The target is cell adhesion molecule 4-like from Eriocheir sinensis.

Target sequence: MTLYVGQTAVLRCETSGINPSDVRWSRINGRLPPNALARENTLRLPLIQVKDSGDYQCEAGLPSGRSSYDVITLIARSESRPAKRTTSVPAN

Starting antibody Fv, with VH and VL each numbered sequentially: VH: QVQLQQSGTELKKPGASVKISCKATGYSITRYAMEWIKQRPGHGLEWIGEINALNGNINYNENFKGKATFTANTSSNTVYMQLSSLTSEDSAVYYCARLDQLKYLDYWGQGTLVTVSA VL: DIVMTQSQKFMSTSVGDRVSVTCKASQNSNVPAAWYQEKPGQSPKTLIYSNSNRFSGVPDRFTGSASGTDFTLTITNVQSEDLAEYFCQQDSYDGITFGGGTKLEIK

The two are predicted to dock like this:
């Protein structure tokens, strides 16, 4: 998932057979952003920053008592790249 | 139903180390990060750091790097904090507390008093 | 780092009164606050999370609010059992920070 700084990221835990209210979110190398909002199987990250880039893990309980999990990689780019043709083409 | 039970009072000499346990009941320690908090007598609360027992991620407050070390045993549902090279500044009550993903501490241990004296 | 400041170290009130405990964050980061109650001889207990949500079992006479960097815990109809120290808290990129605490005395 790739977004730009200032956008809202919406991460969904898409494992089959899960109870959405039993989903837990964490970050593999870091801490969840301070304004993160976890509701059911979604994690909302409003006003993302470059330092929010990384791997986000969801864990869901199954009826069997086992857990399943998934990892979602977020890439937050510092700047939008519009399609303009003025000075927007980088010099190499 | 959720309960965090900490190990008992510790009396230590300067230079020693101490290991405090925090046993969770009512949930698996792999589902929530565990935080450690220091409270000195007559002072406020100071965050030491956290451990995520699911993925092994550990984050320390910069002021406690080299002082505190976290470990977890998922089979006993217990997290540990070791404090090294104890000084009188380490005399405090230490809490474990569970971090909810809405970024607050929902359940607290009863506290462990550590006293460091010559 | 975010500093959480509780400018009132001590407050005194009477049963039945309304009291407000305030807390100010050093930076406006759109970060929610939580509030904790520590009664003498007991571990802290959770009162409020996400600025205004009461934790399970907390009486409705405890309310929280936020405006910018200003956070407020309001206790209406104060009871004698509200004798405690109250702490605000945020969790930011650099970790968890607490206010210095406000001790509430009940006359």
């Amino acid at each position: 998932m790739t977004l730009y700084v200032g956008q809202t990221a919406v991460l969904r835990c898409e494992t089959s057979g899960i109870n959405p209210s039993d989903v837990r979110w964490s970050r593999i190398n870091g801490r969840l952003p301070p304004n993160a909002l976890a509701r059911e199987n979604t994690l909302r990250l409003p006003l993302i920053q470059v330092k929010d880039s990384g791997d986000y893990q969801c864990e869901a309980g199954l009826p069997s008592g086992r857990s399943s999990y998934d990892v979602i990689t977020l890439i937050a780019r510092s700047e939008s790249r519009p399609a303009k043709r003025t000075t927007s083409v980088p010099a190499n | 139903q959720v309960q965090l039970q900490q190990s008992g009072t510790e009396l230590k000499k300067p230079g020693a180390s101490v290991k405090i346990s925090c046993k969770a009941t009512g949930y698996s320690i792999t589902r929530y990060a565990m935080e450690w908090i220091k409270q000195r007598p007559g002072h406020g609360l100071e965050w030491i750091g956290e451990i995520n027992a699911l993925n092994g991620n550990i984050n320390y407050n910069e002021n406690f790097k080299g002082k505190a070390t976290f470990t977890a045993n998922t089979s006993s549902n217990t997290v540990y904090m070791q404090l090294s090279s104890l000084t009188s500044e380490d005399s405090a009550v230490y809490y474990c507390a569970r971090l909810d993903q809405l970024k607050y501490l929902d359940y607290w241990g009863q506290g462990t008093l550590v006293t460091v004296s010559a | 780092d975010i500093v959480m400041t509780q400018s009132q170290k001590f407050m005194s009130t009477s049963v039945g009164d309304r009291v407000s405990v305030t807390c100010k964050a050093s930076q406006n980061s759109n970060v929610p606050a939580a509030w904790y109650q520590e009664k003498p001889g007991q571990s802290p207990k959770t009162l409020i999370y996400s600025n205004s949500n009461r934790f399970s079992g907390v009486p409705d006479r405890f309310t929280g609010s936020a405006s910018g960097t200003d956070f407020t815990l309001t206790i209406t109809n104060v009871q004698s059992e509200d004798l405690a120290e109250y702490f605000c808290q945020q969790d930011s990129y650099d970790g968890i920070t607490f206010g210095g605490g406000t001790k509430l005395e009940i006359k």

All structures and all shifts in binding described here are computed predictions, and none has been checked by measurement.

## Round 1: Four hydrophobic exchanges

The changes are VH L54->I + VH L99->V + VL P32->F + VL I96->V. VH L54, in CDR-H2, rests against target Q57 and E59. VH L99 and VL I96 graze target R31, and VL P32 grazes target P34.

The variant scores below the starting design. VL F32 now lies against target P34 and N35, but its neighbour VL V31 loses P34, and VH I54 keeps only target E59. The new ring may displace existing packing, though no single change can be blamed.

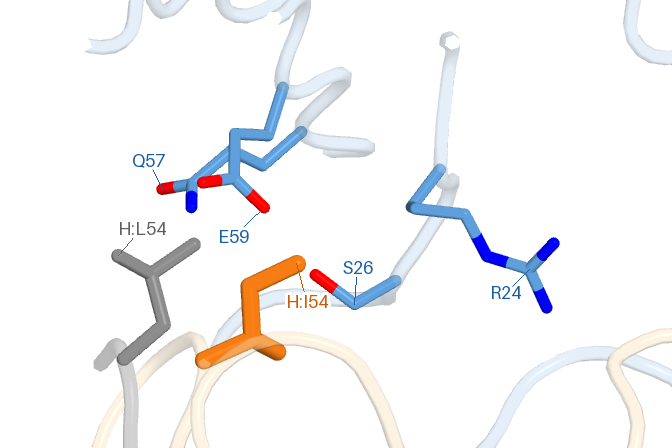
VH L54->I near target Q57 and E59, with the old side chain gray, the new one orange and target residues blue. Each close-up shows one of several predicted models, with close polar atoms joined by dashes; the description keeps to bonds found in a majority of the models.

## Round 2: The CDR-H3 lysine

VH K103->L replaces a lysine that hydrogen-bonds to the backbone of target L32 and leans on P34, while sitting near the like charge of target R31.

The predicted effect is strongly negative, and no reliable binding pose emerges. Leucine cannot make the side-chain hydrogen bond, and in this background that loss may outweigh any relief from charge repulsion.

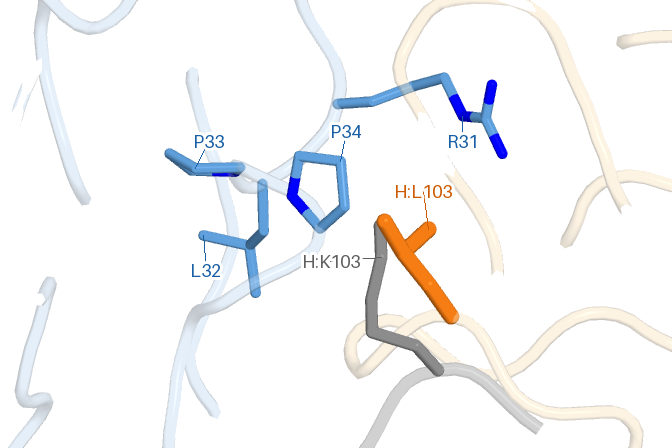
VH K103->L beside target R31, L32, P33 and P34.

## Round 3: Charges in four loops

This round combines VH R31->H + VH N55->R + VH Q101->D + VL I96->E. VH R31 forms salt bridges with target D22 and E59, and VH N55 hydrogen-bonds to target Q57. VH Q101 bonds to the backbone of target V23 and W25, while VL I96 skims target R31.

The combination underperforms the starting design in silico. The new acids, VH D101 and VL E96, pair with target R24 and R31 respectively, but the old bridges and hydrogen bonds at the changed positions disappear. The new ion pairs apparently do not repay the loss of that network.

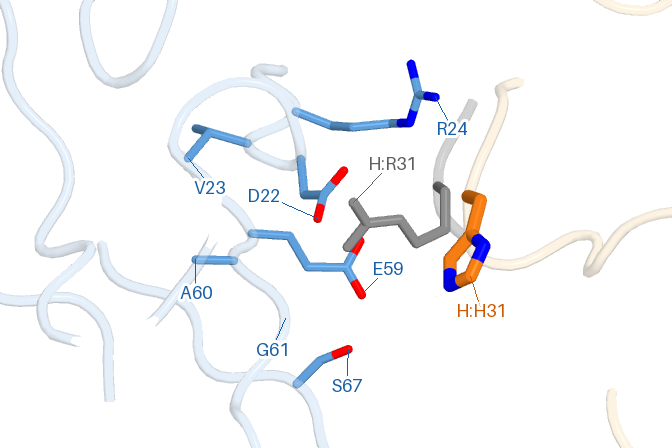
VH R31->H near target D22, R24 and E59.

## Round 4: CDR-H1 and two light-chain loops

The changes are VH Y32->W + VH E35->D + VL V31->I + VL S92->R. VH Y32 contacts and hydrogen-bonds to target R24, and VL V31 touches target P34. VH E35 lies at the fringe of target R31, which VL S92 binds through its own backbone.

The set is predicted to be tolerated, without gain, so the starting design stays. VH W32 still rests on target R24 but lacks the hydrogen bond. VL R92 keeps its bond, presumably because a main-chain contact depends little on the side chain.

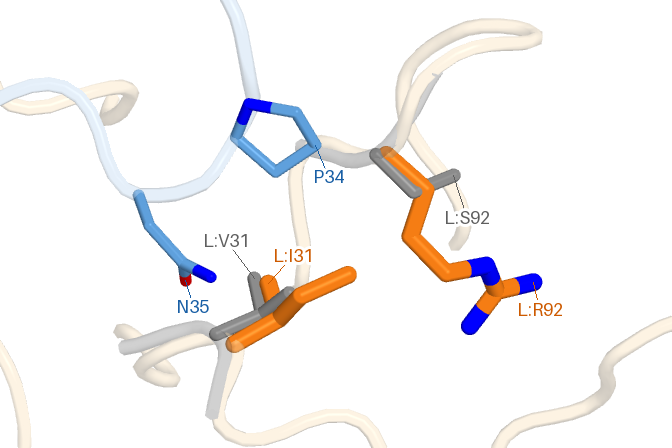
VL S92->R + VL V31->I with target P34 and N35.

## Round 5: Arginine at VL 95

VL G95->R puts a long cationic side chain on a CDR-L3 position in marginal contact with target R31.

The change is predicted to be harmful. The arginine gains no firm contact, and in CDR-H2, VH N52, N55 and N57 lose contacts with target S26, Q57 and I28 respectively. Adding a side chain here may alter the loop and shift how the whole Fv sits.

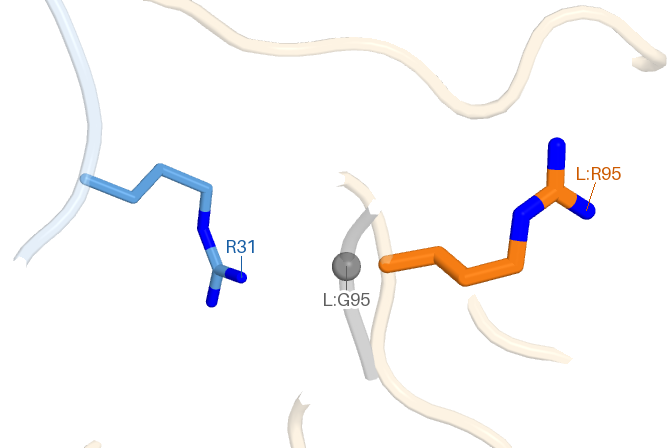
VL G95->R next to target R31.

## Round 6: Methionine at VL 31

VL V31->M lengthens the CDR-L1 side chain that meets target P34.

The variant scores level with the starting design and is not kept. Methionine touches the same proline, so its extra reach seems to find nothing useful.

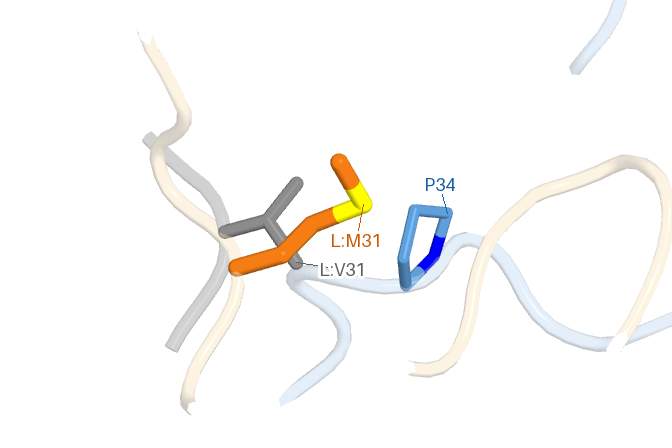
VL V31->M beside target P34.

## Round 7: Isoleucine at VL 31

VL V31->I, now on its own, adds one carbon to the branched side chain resting on target P34.

The predicted effect is neutral, and valine stays. Isoleucine preserves the contact, which suggests that several aliphatic side chains cover this part of the proline ring equally well.

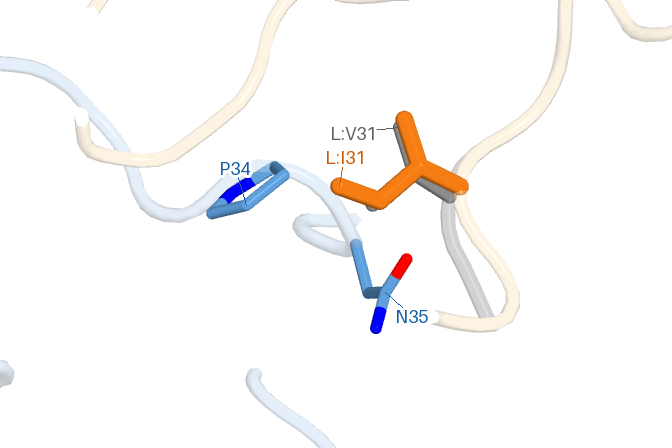
VL V31->I near target P34 and N35.

## Round 8: Around two target arginines

The changes are VH Y32->H + VH N52->D + VH K103->L + VL I96->L. VH Y32 and N52 hydrogen-bond to target R24 and S26 respectively. VH K103 contacts target L32 and P34 close to target R31, which VL I96 just reaches.

This variant outperforms the starting design in silico and becomes the best design so far, with all four changes carried forward. VH D52 forms a salt bridge with target R24, which VH H32 now only brushes. VH R31 gains a backbone hydrogen bond to that arginine, and their positive charges no longer crowd each other. VH L103 keeps target P34 without placing a charge near target R31.

Better charge matching around both target arginines is a plausible reason, although no change is isolated. VH K103->L is predicted to be very damaging alone, so its effect appears to depend on the surrounding residues.

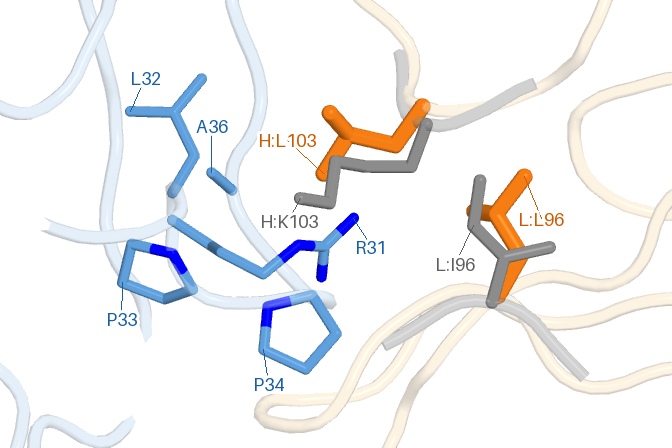
VH K103->L + VL I96->L with target R31, L32 and P34.

## Round 9: Polar and aromatic substitutions

The new background receives VH R31->N + VH H32->E + VH D52->V + VL L96->Y. VH R31 pairs with target D22 and E59, and VH D52 with target R24. VH H32 and VL L96 lightly touch target R24 and R31 respectively.

The result scores far below the best design so far and cannot be placed on the target with confidence. Removing both salt-bridging side chains is a likely cause, though the other changes may contribute.

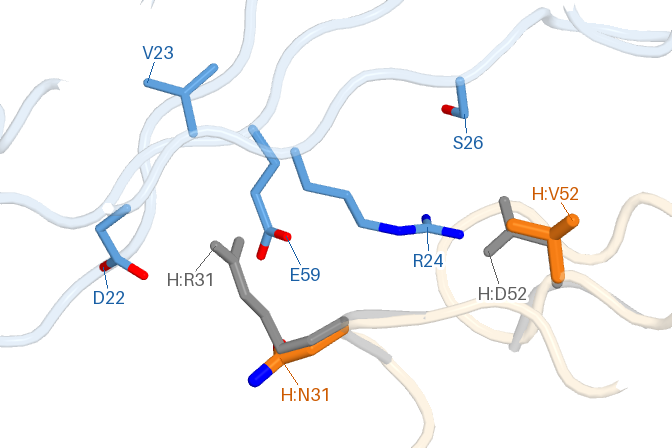
VH R31->N + VH D52->V, laid onto the earlier design's pose, near target D22, R24 and E59.

## Round 10: Four larger side chains

The changes are VH T30->Q + VH N57->Q + VH L102->Y + VL S92->W. VH T30 skims target R24 and E59, and VH L102 skims target A38. VH N57 hydrogen-bonds to the backbone of target G30, and the VL S92 backbone to target R31.

Together they are predicted to be very damaging. Yet VH Q57 bonds to the backbone of target R27, N29 and G30, and VL W92 reaches target P34 as VL D91 loses it. The contacts do not explain so large a decline.

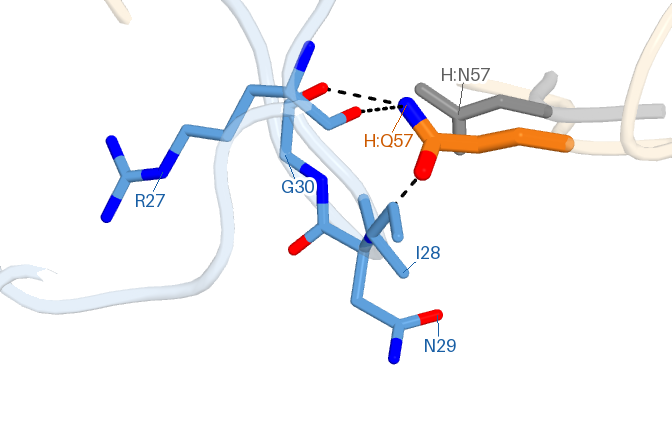
VH N57->Q alongside target R27, I28, N29 and G30.

## Round 11: Valine at VL 29

VL S29->V removes a hydroxyl from a CDR-L1 residue that scarcely reaches target N35.

The change is predicted to be harmless but brings no benefit, and it is not kept. Valine is equally peripheral, probably too far out for its chemistry to matter.

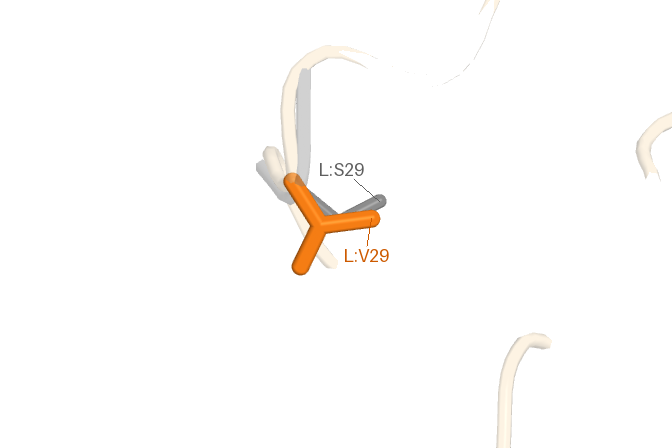
VL S29->V, with no target residue close enough to be drawn.

## Round 12: Isoleucine at VL 95

VL G95->I places a branched, uncharged side chain on the glycine at the edge of target R31.

The variant underperforms badly in silico, leaving no dependable pose. Since arginine is also disfavored here, bulk or lost backbone freedom is a likelier explanation than charge alone. Glycine can adopt loop conformations that strain other residues.

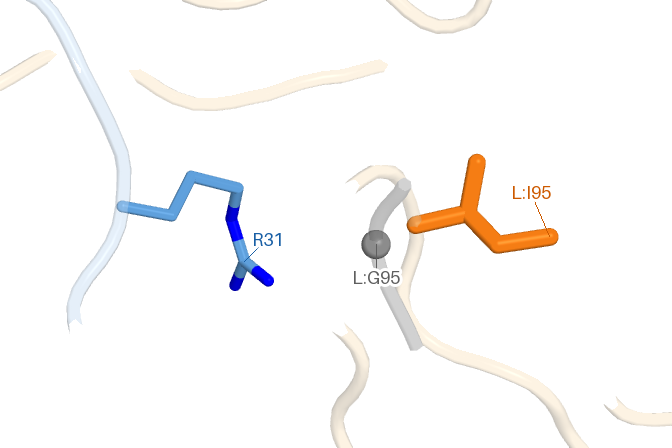
VL G95->I next to target R31.

## Round 13: Aspartate in CDR-L2

VL N53->D adds a negative charge at a position with no persistent target contact.

The change is predicted to be advantageous and joins the best design so far. The aspartate makes no lasting contact either, but VH N55 gains hydrogen bonds to target Q57 and the R27 backbone, and settles against target I28. Long-range attraction to this arginine-rich face could play a part, though local contacts do not explain the result.

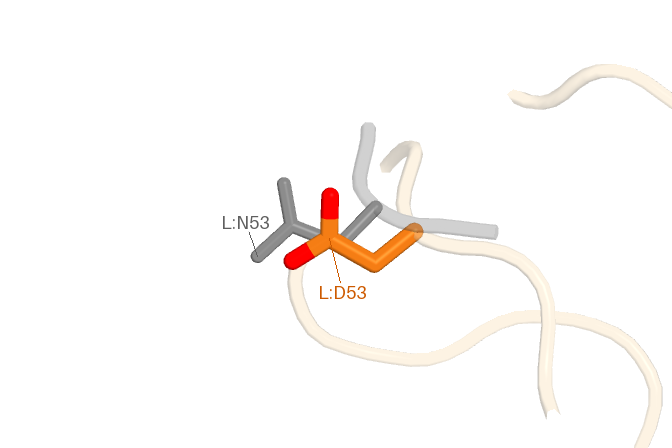
VL N53->D, with no target residue near enough to show.

## Round 14: The CDR-L3 tyrosine

VL Y93->W enlarges a ring that nestles among target P33, P34, Q49, K51 and D52 and hydrogen-bonds to target Q49 and D52.

The variant scores far below the best design so far. Tryptophan retains most of the packing but neither hydrogen bond, and VH W47 and N55 also lose contacts. The site seems to need tyrosine's hydroxyl, which can both donate and accept a hydrogen bond, and the larger ring may also disturb the fit.

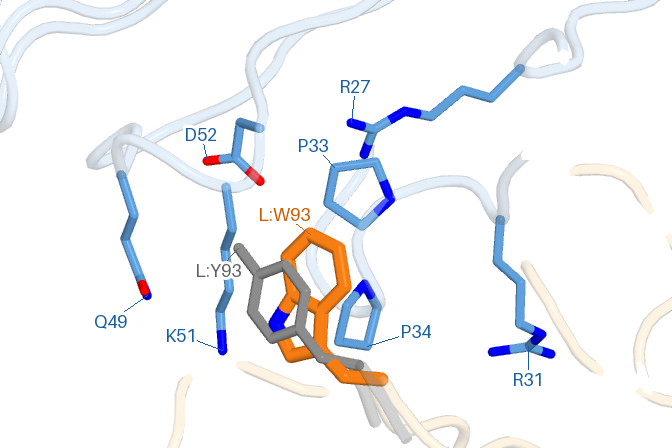
VL Y93->W among target P33, P34, Q49, K51 and D52.

## Round 15: Glycine at VH 52

VH D52->G removes the CDR-H2 carboxylate that pairs with target R24.

The predicted effect is strongly negative, with no well-defined complex. Together with the valine variant of round 9, this suggests that the position needs a polar side chain able to engage the target. Glycine may also loosen the loop.

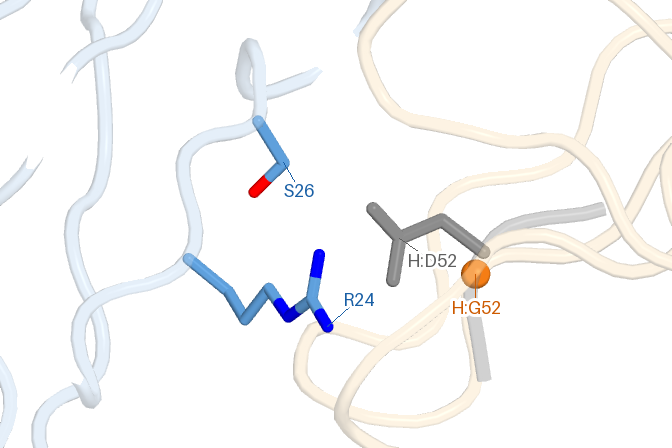
VH D52->G near target R24 and S26.

## Round 16: Substitutions in both chains

The changes are VH H32->Y + VH N57->R + VL N30->Y + VL G95->S. VH N57 bonds to the backbone of target R27 and G30 and lies against I28 and N29. VH H32, VL N30 and VL G95 make glancing contact with target R24, N35 and R31 respectively.

The set is predicted to be very harmful, and its pose is uncertain. Arginine may fit poorly where asparagine follows the target backbone, and VL G95 is again replaced, but these effects cannot be separated.

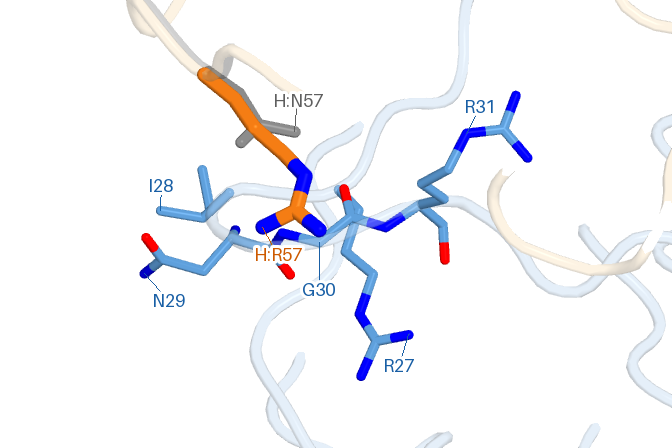
VH N57->R, laid onto the earlier design's pose, beside target R27 through R31.

## Round 17: Threonine at VH 28

VH S28->T adds a methyl group to a CDR-H1 residue with no sustained target contact.

The variant scores about the same as the best design so far and is not adopted. Threonine also stays clear of the target, which probably accounts for the lack of effect.

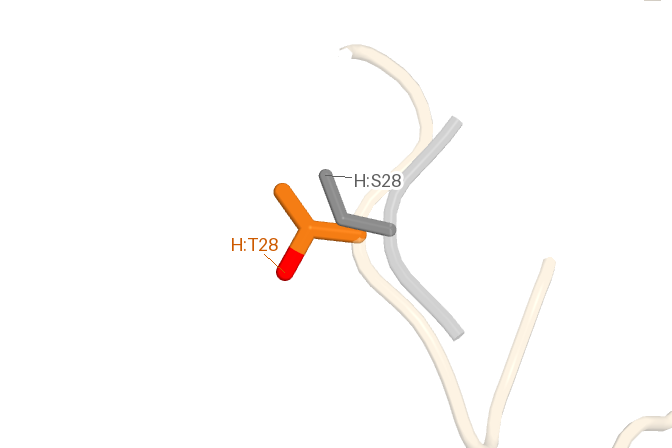
VH S28->T, with no target residue within drawing range.

## The resulting design and the target's preferences

The best design overall comes from round 13 and scores above the start. It carries VH Y32->H + VH N52->D + VH K103->L + VL N53->D + VL I96->L, and its interface is predicted with confidence.

Final sequence: VH: QVQLQQSGTELKKPGASVKISCKATGYSITRHAMEWIKQRPGHGLEWIGEIDALNGNINYNENFKGKATFTANTSSNTVYMQLSSLTSEDSAVYYCARLDQLLYLDYWGQGTLVTVSA VL: DIVMTQSQKFMSTSVGDRVSVTCKASQNSNVPAAWYQEKPGQSPKTLIYSNSDRFSGVPDRFTGSASGTDFTLTITNVQSEDLAEYFCQQDSYDGLTFGGGTKLEIK

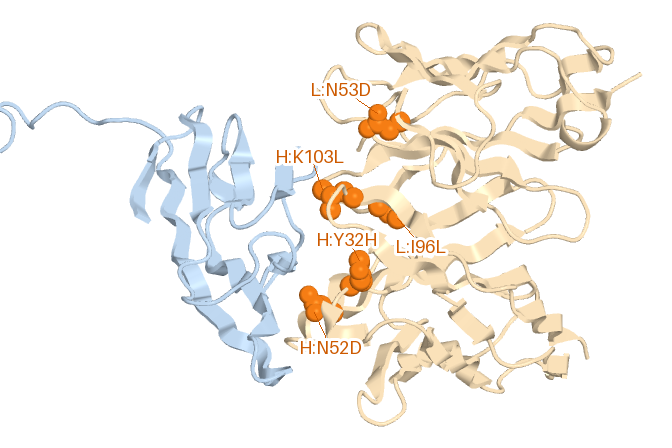
The whole final complex, with the target pale blue, the binder pale orange and side chains that differ from the start as orange spheres.

The predictions favor a binder that answers the target's charges at specific places. Target R24 takes an aspartate at VH 52, while target D22 and E59 take an arginine at VH 31. Target R31 pairs with two acids, VH E50 and VL D91, and rests against the ring of VH W47. An acid at VL 53 is also favored, even without direct contact.

Between these anchors, the modelled interface relies on amides. VH N55, N57 and N59 hydrogen-bond along the target stretch from S26 to G30, and VH Q101 bonds to the backbone of target W25. Target P34 is covered by aliphatic side chains: valine, isoleucine or methionine at VL 31, and leucine at VH 103, the latter favored only alongside the other round 8 changes. At VL 93, tyrosine supplies both a ring for the target's prolines and hydrogen bonds to target Q49 and D52.

The predictions argue against replacing VL G95, exchanging VL Y93 for tryptophan, or stripping away the salt-bridging side chains. They also caution against choosing larger or charged residues merely because they add contacts, since such variants can still score below the design they come from.